# Side-chain replacements in an antibody Fv against HPr

The target was the phosphocarrier protein HPr from Desulfovibrio.

Target sequence: MEDIEILPEGARLTLRLMMANGLHARPAARISKEAQRYRSSIRIISENGEADAKSILDVLSLAIPHNSLCTLEATGPDAREAVAAVGTIFLQQD

Starting Fv, with heavy (HC) and light (LC) chains each numbered sequentially: VH: QVQLVQSGAEVKKPGSSVKVSCKASGYTFKKYAIHWVRQAPGQGLEWMGIIFPKYGTTYYNQRFKGRVTITADESTSTAYMELSSLRSEDTAVYYCARNAPHTTIIYYWGQGTLVTVSS VL: DIVMTQTPLSLSVTPGQPASISCRSSQSVVDSFGTNRLHWYLQKPGQSPQLLIYKASNRASGVPDRFSGSGSGTDFTLKISRVEAEDVGVYYCMQSVNDRFTFGQGTKLEIK

Folding the sequences together gives this model.
């Protein structure tokens, strides 16, 4: 994950959602489960709003379409690792 | 304008099932979630669950222990809530409701459906 | 899981006077971003609930500015600066911090 920006108290990664059906139930569940493994807060930010990556209902309700530009932003002691792990799920094809 | 129109009141016997419909209009049905919330007479509100119609994905309040099934039919823009093994304690007004865009915030509500369970 | 406790359960207010309703949660309703996932609804007599305040302090569209919300963590307050006849009904707080939403038991507001 070469483009992870390190911040004073966190990390940020901007990427494009390439999943054909957007953040549907399966990837949303994977994102929330993976995010919950980290102590850091993890935010998914899009032009339509933001969601707590640890909440599957938040992620699904945000309704990010295919090809949307998204920013993952984490704050906390393991922020870089959290952004990297969640970012990997965003970049996977179905 | 967003509207959620629910089916009419029902009287049911203990042990039976009820299926309440919620017809949506004024927006793109599959882009939003539908929540179900109930209210027993003289009591407060209780969240039952949610469906995301685009995917058919549901999440339930475990207090109902698998007695609730929420479904959606995109072709008719209609959500359904079915409650089985009815008890007198299930007498309530059942509401469907839609989220505000891109959030879990419940914003638009149907008119409610009274379900009475009595012998 | 998260129990929402409202006080008082009933109050009677002279028109033009202020009203204050408390909501306390059994555990924090703050998400990992510091956002208070606490919302207020009004159910007027014979009507469906309507959103008043979201995320502790934000007024929903069309809600008069005499309604305000405050608080954080586990303790929240809804205030009405000057109660009007149309404010009669039952007020509910609701939390959405986890994936199992819960409401307070309600506070009935009446006019003296």
């Amino acid at each position: 994950m070469e483009d992870i920006e390190i911040l004073p108290e966190g990390a940020r990664l901007t990427l494009r959602l390439m999943m054909a059906n957007g953040l549907h139930a399966r990837p949303a569940a994977r994102i929330s489960k993976e995010a919950q493994r980290y102590r850091s807060s993890i935010r998914i930010i899009s032009e339509n709003g933001e969601a707590d990556a640890k909440s599957i209902l938040d992620v699904l309700s945000l309704a990010i379409p295919h090809n949307s530009l998204c920013t993952l932003e984490a704050t906390g002691p393991d922020a870089r690792e959290a952004v990297a792990a969640v970012g990997t799920i965003f970049l996977q094809q179905d | 304008q967003v509207q959620l129109v629910q089916s009419g009141a029902e009287v049911k016997k203990p042990g039976s099932s009820v299926k309440v419909s919620c017809k949506a209009s004024g927006y793109t049905f599959k882009k939003y979630a539908i929540h179900w919330v109930r209210q027993a007479p003289g009591q407060g509100l209780e969240w039952m669950g949610i469906i995301f119609p685009k995917y058919g994905t549901t999440y339930y309040n475990q207090r109902f222990k698998g007695r609730v099934t929420i479904t959606a039919d995109e072709s008719t823009s209609t959500a359904y809530m079915e409650l089985s093994s009815l008890r007198s304690e299930d007498t309530a007004v059942y509401y469907c409701a839609r989220n505000a865009p891109h959030t879990t915030i419940i914003y638009y509500w149907g008119q409610g459906t009274l379900v009475t369970v009595s012998s | 899981d998260i129990v929402m406790t409202q006080t008082p359960l009933s109050l009677s207010v002279t028109p033009g006077q202020p009203a204050s309703i408390s909501c306390r949660s059994s555990q924090s309703v703050v998400d990992s971003f510091g956002t208070n996932r606490l919302h207020w609804y009004l159910q007027k007599p014979g009507q469906s609930p309507q959103l008043l305040i979201y995320k502790a302090s934000n007024r929903a569209s069309g809600v008069p500015d005499r309604f305000s919300g405050s608080g954080s963590g586990t303790d929240f307050t809804l205030k009405i600066s000057r109660v009007e006849a149309e404010d009669v009904g039952v007020y509910y707080c609701m939390q959405s911090v986890n994936d199992r939403f819960t409401f307070g038991q309600g506070t009935k507001l009446e006019i003296k």

Every structure and outcome here reflects a computed view of the interface rather than a laboratory measurement.

## The aromatic residues of CDR-H2 and CDR-L1

The first mutant, HC Tyr59Asn + LC Phe33Thr, left predicted affinity about the same. HC Tyr59 had lain against HPr Ile56, Leu57 and Leu60, whereas asparagine reached only Leu57. LC Phe33 had covered HPr Ser41, Ile42, Arg43, Ala51 and Asp52, and threonine kept just Arg43 and Asp52. The contacts did not explain why this smaller footprint cost so little. The starting design was retained.

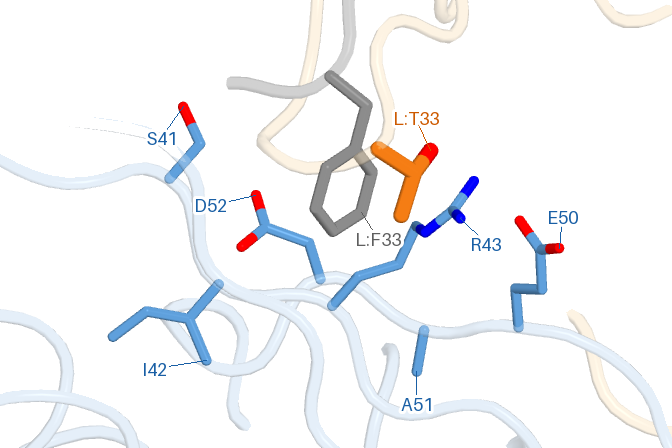
LC Phe33Thr, with the old side chain in gray, the new one in orange and HPr residues, including Ser41, Arg43 and Asp52, in blue. In every panel, a dashed line is a polar contact in that particular model; the text counts only contacts that most of the models share.

HC Phe52Pro + LC Phe33Ile was a better predicted binder and became the best design so far. LC Ile33 rested on HPr Arg43 and Asp52 and added a backbone hydrogen bond to Arg43. HC Pro52 kept HPr Leu57 but gave up Leu60 and Ser61, and nearby CDR-H2 contacts also fell away. The new hydrogen bond may have outweighed those losses, although this mutant alone could not separate the replacements.

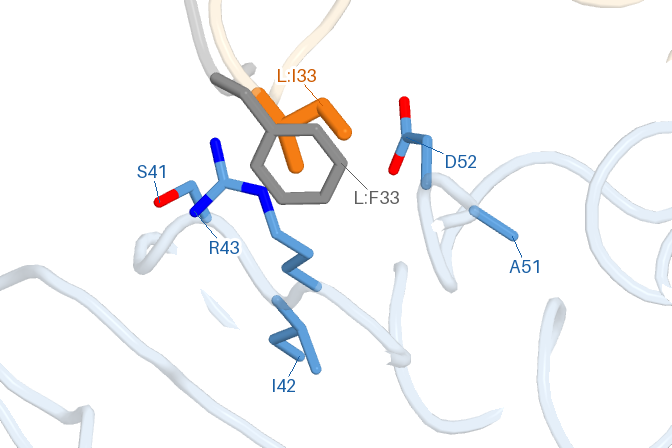
LC Phe33Ile beside HPr Ser41, Ile42, Arg43, Ala51 and Asp52.

On that background, HC Tyr55Trp made no appreciable difference to predicted affinity and was not kept. The tyrosine had only grazed HPr Ala25, and tryptophan found no lasting contact, so the larger ring apparently had nothing to bury itself against.

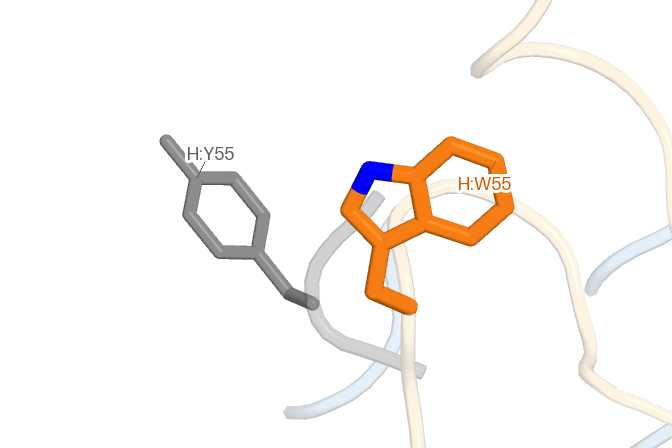
HC Tyr55Trp, with the old binder overlaid on the new pose and no HPr residue near enough to draw.

## The light-chain hydrogen bonds and the CDR-H2 flank

With HC Thr57Phe + LC Asp99Met, predicted affinity was far lower. HC Thr57 had made no steady contact, but LC Asp99 had hydrogen-bonded to HPr Ser55 and the backbone of Ile56 while touching Leu57. Methionine is a poor substitute for a carboxylate in such bonds, which offered a plausible cause. However, the mutant could not be placed reliably on HPr, and the bulky phenylalanine may also have interfered.

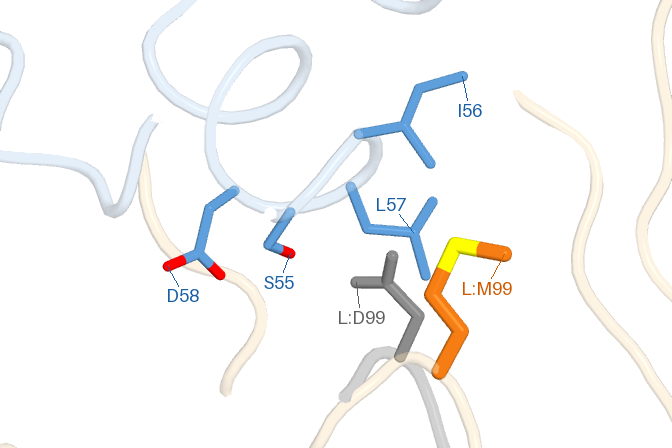
LC Asp99Met with HPr Ser55, Ile56, Leu57 and Asp58.

LC Ser32Tyr + LC Asp99Tyr gave a much poorer predicted binder. LC Ser32 had hydrogen-bonded to HPr Asp52 through both backbone and side chain, so this pair replaced two small polar anchors with large rings. No trustworthy pose emerged to show the new contacts, but tyrosine's hydroxyl probably lay too far out to reproduce either residue's bonds. Neither this pair nor the preceding one was carried forward.

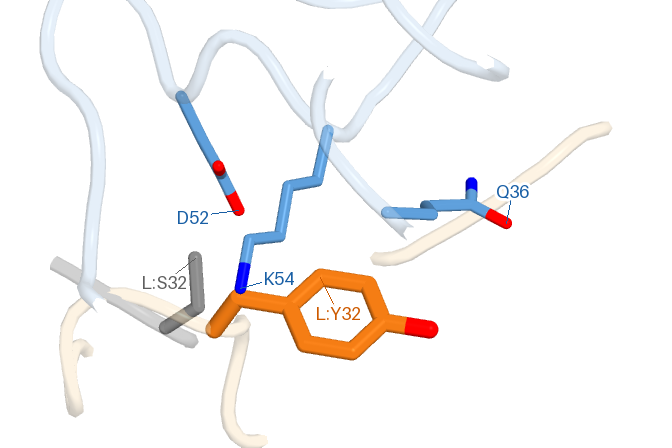
LC Ser32Tyr with HPr Gln36, Asp52 and Lys54.

Predicted affinity for HC Ile50Leu + HC Lys54Arg was essentially unchanged, and the pair was set aside. Leucine met HPr Leu57 as isoleucine had, preserving a hydrophobic contact. HC Lys54 had brushed HPr Ala25, while arginine leaned on His24 without evident benefit.

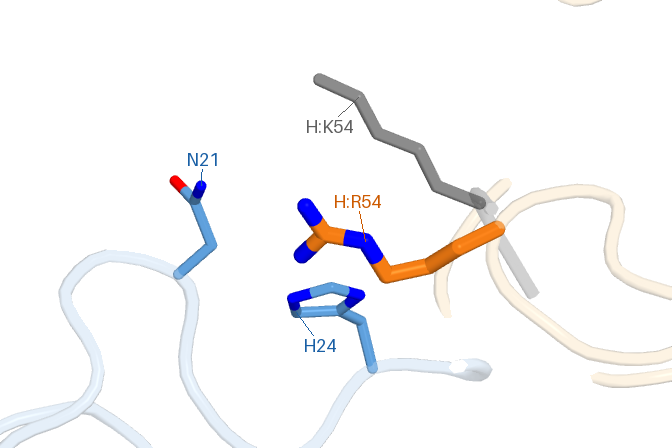
HC Lys54Arg near HPr Asn21 and His24.

## Around HPr Leu57 and the Arg43 strand

HC Thr58Ala + HC Thr104Ile was a far poorer predicted binder than the best design so far and was dropped. Neither residue at HC position 58 engaged the target. HC Thr104 had sat against HPr Leu57 and Asp58, and isoleucine kept Leu57 but traded Asp58 for Ser61, gaining a backbone hydrogen bond there. These contacts did not readily explain so large a decline, though a small polar side chain may have suited the neighborhood of HPr Asp58 better.

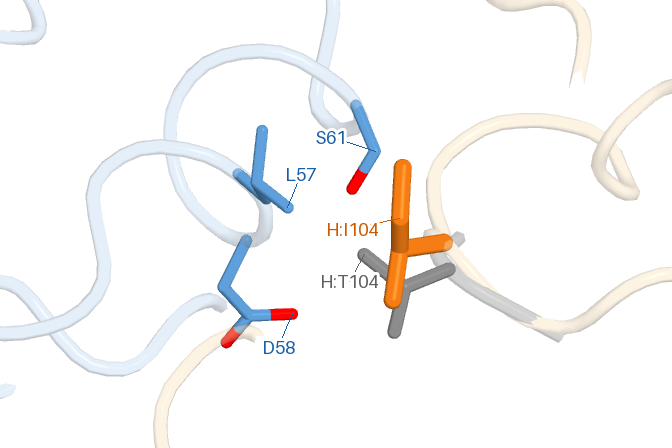
HC Thr104Ile beside HPr Leu57, Asp58 and Ser61.

For HC Thr104Val + LC Ile33Val, predicted affinity was also much lower, so neither was kept. LC Val33 preserved isoleucine's contacts with HPr Arg43 and Asp52, whereas HC Val104 retained HPr Leu57 and lost Asp58. Valine has nearly threonine's shape but lacks its hydroxyl. Both mutants at HC position 104 therefore suggested a role for that hydroxyl, though each carried a second replacement.

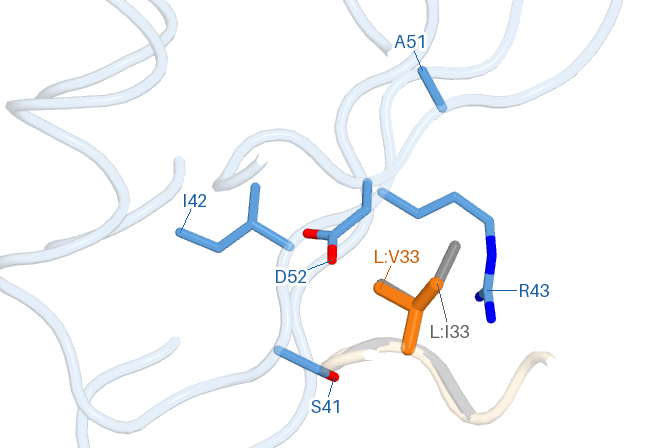
LC Ile33Val with HPr Ser41, Ile42, Arg43, Ala51 and Asp52.

Combining HC Pro52Gln + LC Ile33Asp produced a much poorer predicted binder, which was discarded. HC Pro52 had touched HPr Leu57, and LC Ile33 had lain over HPr Arg43 and Asp52. The new arrangement was too uncertain to read. Glutamine may have been too polar for the leucine, or the new carboxylate may have been repelled by HPr Asp52 despite the nearby arginine.

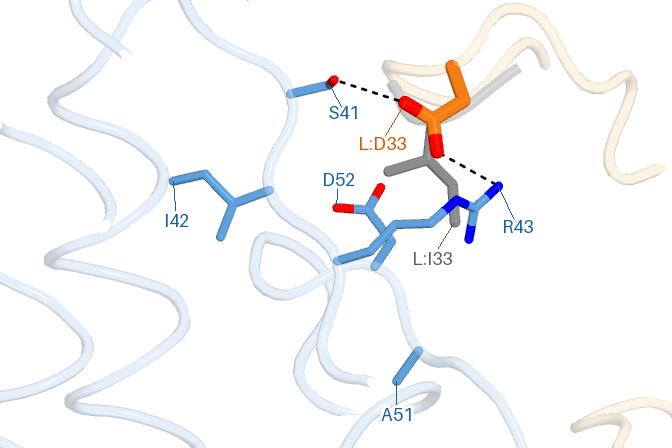
LC Ile33Asp with the HPr strand residues Ser41 to Arg43, Ala51 and Asp52.

## The CDR-H2 tip and the partners of HPr Ser55 to Asp58

HC Tyr55Gln scarcely moved predicted affinity and was not adopted. Tyrosine's glancing contact with HPr Ala25 disappeared, and glutamine made no stable one of its own, while HC His102 gained a backbone hydrogen bond to HPr Ser61. Together with the tryptophan mutant, this suggested a tolerant position, at least alongside HC Pro52.

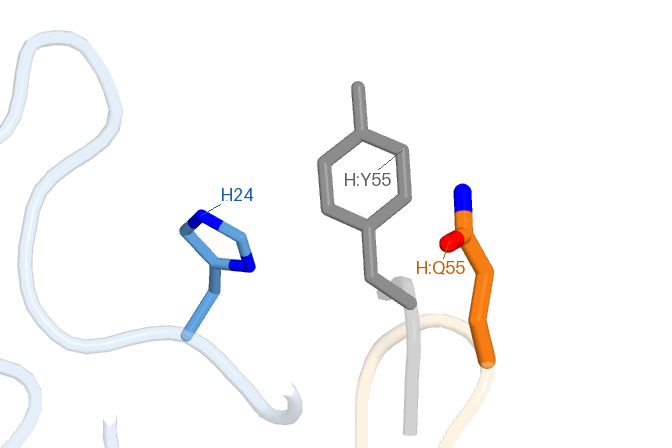
HC Tyr55Gln near HPr His24.

The LC Arg37His mutant was a comparable predicted binder, so arginine stayed. Its salt bridge with HPr Asp58 gave way to a marginal histidine contact. Meanwhile, HC His102 formed a backbone hydrogen bond to HPr Ser61, LC Asp31 met HPr Asp52, and LC Ile33 reached HPr Ala51. These gains may have compensated, or the salt bridge may have been worth little, as often happens when charges must shed water to pair.

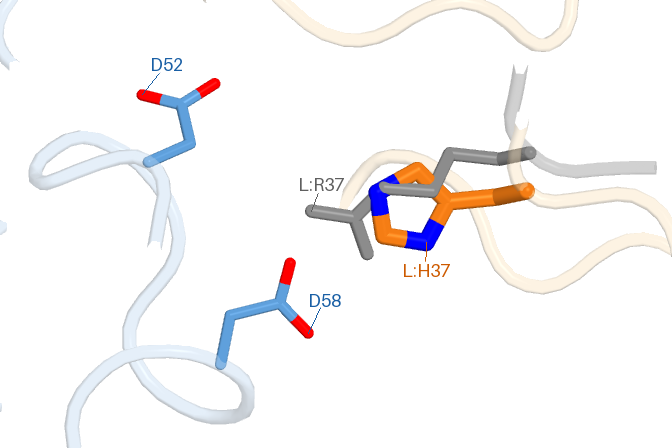
LC Arg37His with HPr Asp52 and Asp58.

HC Tyr59Met + LC Asp99Val sent predicted affinity far lower and was left behind. HC Tyr59 had only skimmed HPr Ile56 and Leu57, whereas LC Asp99 had supplied hydrogen bonds that a valine side chain cannot make. Without a dependable pose, the cause remained an inference. Still, every mutant lacking LC Asp99 fared badly whatever its other replacement, pointing to the aspartate as an anchor at the start of the target helix.

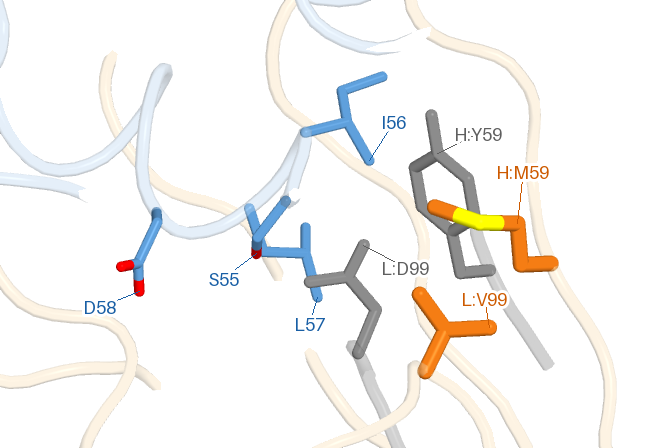
LC Asp99Val + HC Tyr59Met with HPr Ser55, Ile56, Leu57 and Asp58.

## The heavy-chain loops and HPr Leu60 and Ser61

With HC Pro52Phe, predicted affinity was higher, making this the best design so far. Proline had reached only HPr Leu57, while the restored phenylalanine spanned Leu57 and Leu60, probably covering the hydrophobic helix face more fully. This design differed from the start only by LC Phe33Ile. The earlier gain could thus be assigned to the isoleucine, which had helped despite the accompanying proline.

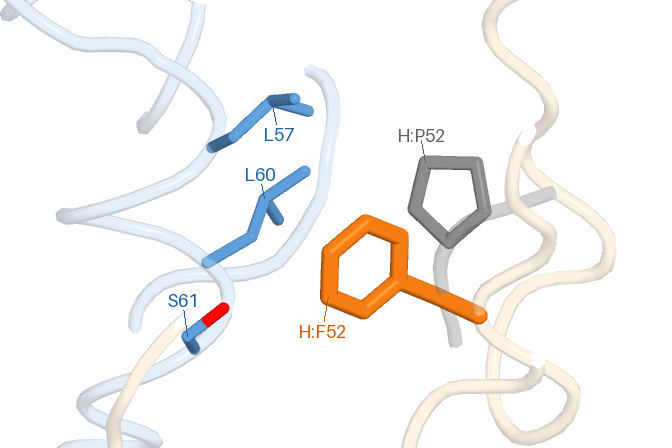
HC Pro52Phe beside HPr Leu57, Leu60 and Ser61.

Adding HC Lys30Ile kept predicted affinity about level, and lysine was retained. Neither side chain held a contact with the target from this CDR-H1 position. HC Tyr55 regained a hydrogen bond to the backbone of HPr Asn21, with no noticeable effect.

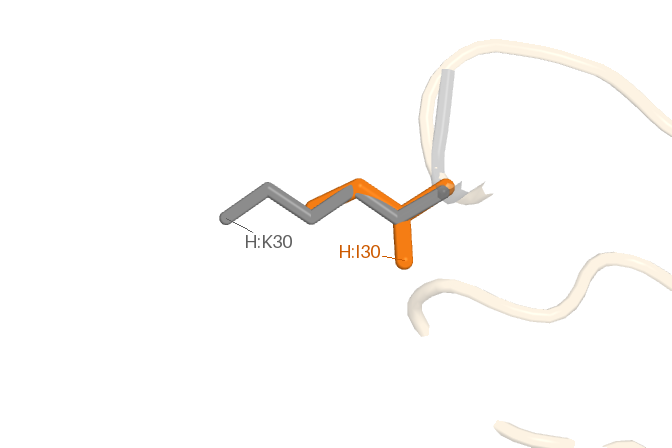
HC Lys30Ile, with no HPr residue close enough to be shown.

HC Thr58Ala + HC Asn99Ala yielded a better predicted binder, and both replacements were kept. HC Asn99 had lightly touched HPr Ser61, HC Thr58 had lacked a steady partner, and neither alanine engaged the target. However, HC His102 gained a hydrogen bond to the backbone of HPr Ser61, so a smaller residue at HC position 99 may have let CDR-H3 settle differently. Neither alanine was tested alone, leaving the credit with the pair.

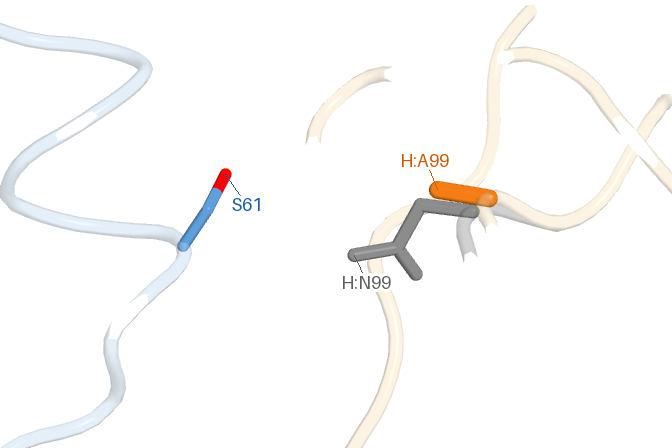
HC Asn99Ala near HPr Ser61.

## The whole interface

The best design overall carried HC Thr58Ala + HC Asn99Ala + LC Phe33Ile. It was a far better predicted binder than the start, with a confidently modelled interface.

Final Fv: VH: QVQLVQSGAEVKKPGSSVKVSCKASGYTFKKYAIHWVRQAPGQGLEWMGIIFPKYGTAYYNQRFKGRVTITADESTSTAYMELSSLRSEDTAVYYCARAAPHTTIIYYWGQGTLVTVSS VL: DIVMTQTPLSLSVTPGQPASISCRSSQSVVDSIGTNRLHWYLQKPGQSPQLLIYKASNRASGVPDRFSGSGSGTDFTLKISRVEAEDVGVYYCMQSVNDRFTFGQGTKLEIK

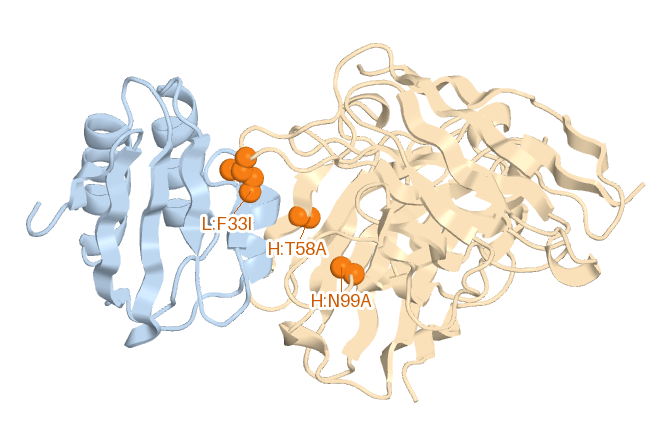
The final complex, with HPr in pale blue, the Fv in pale orange and side chains that differ from the start as orange spheres.

The predictions favored a hydrophobic cradle for HPr Leu57, built from HC Ile50, HC Phe52, HC Tyr59 and LC Phe101, with the phenylalanine at HC position 52 extending to HPr Leu60. Around it they favored well-placed polar groups: LC Asp99 against HPr Ser55 and the adjoining backbone, LC Ser32 against HPr Asp52, and HC His102 against the backbone of HPr Ser61 and Leu62. Isoleucine was preferred to phenylalanine at LC position 33, and alanines at HC positions 58 and 99 helped together.

HC positions 30 and 55 and LC position 37 tolerated the replacements tried. The changes to avoid, inferred from paired replacements, were bulky or nonpolar residues at LC Asp99, a large ring at LC Ser32, loss of the HC Thr104 hydroxyl, glutamine at HC position 52 and a negative charge at LC position 33.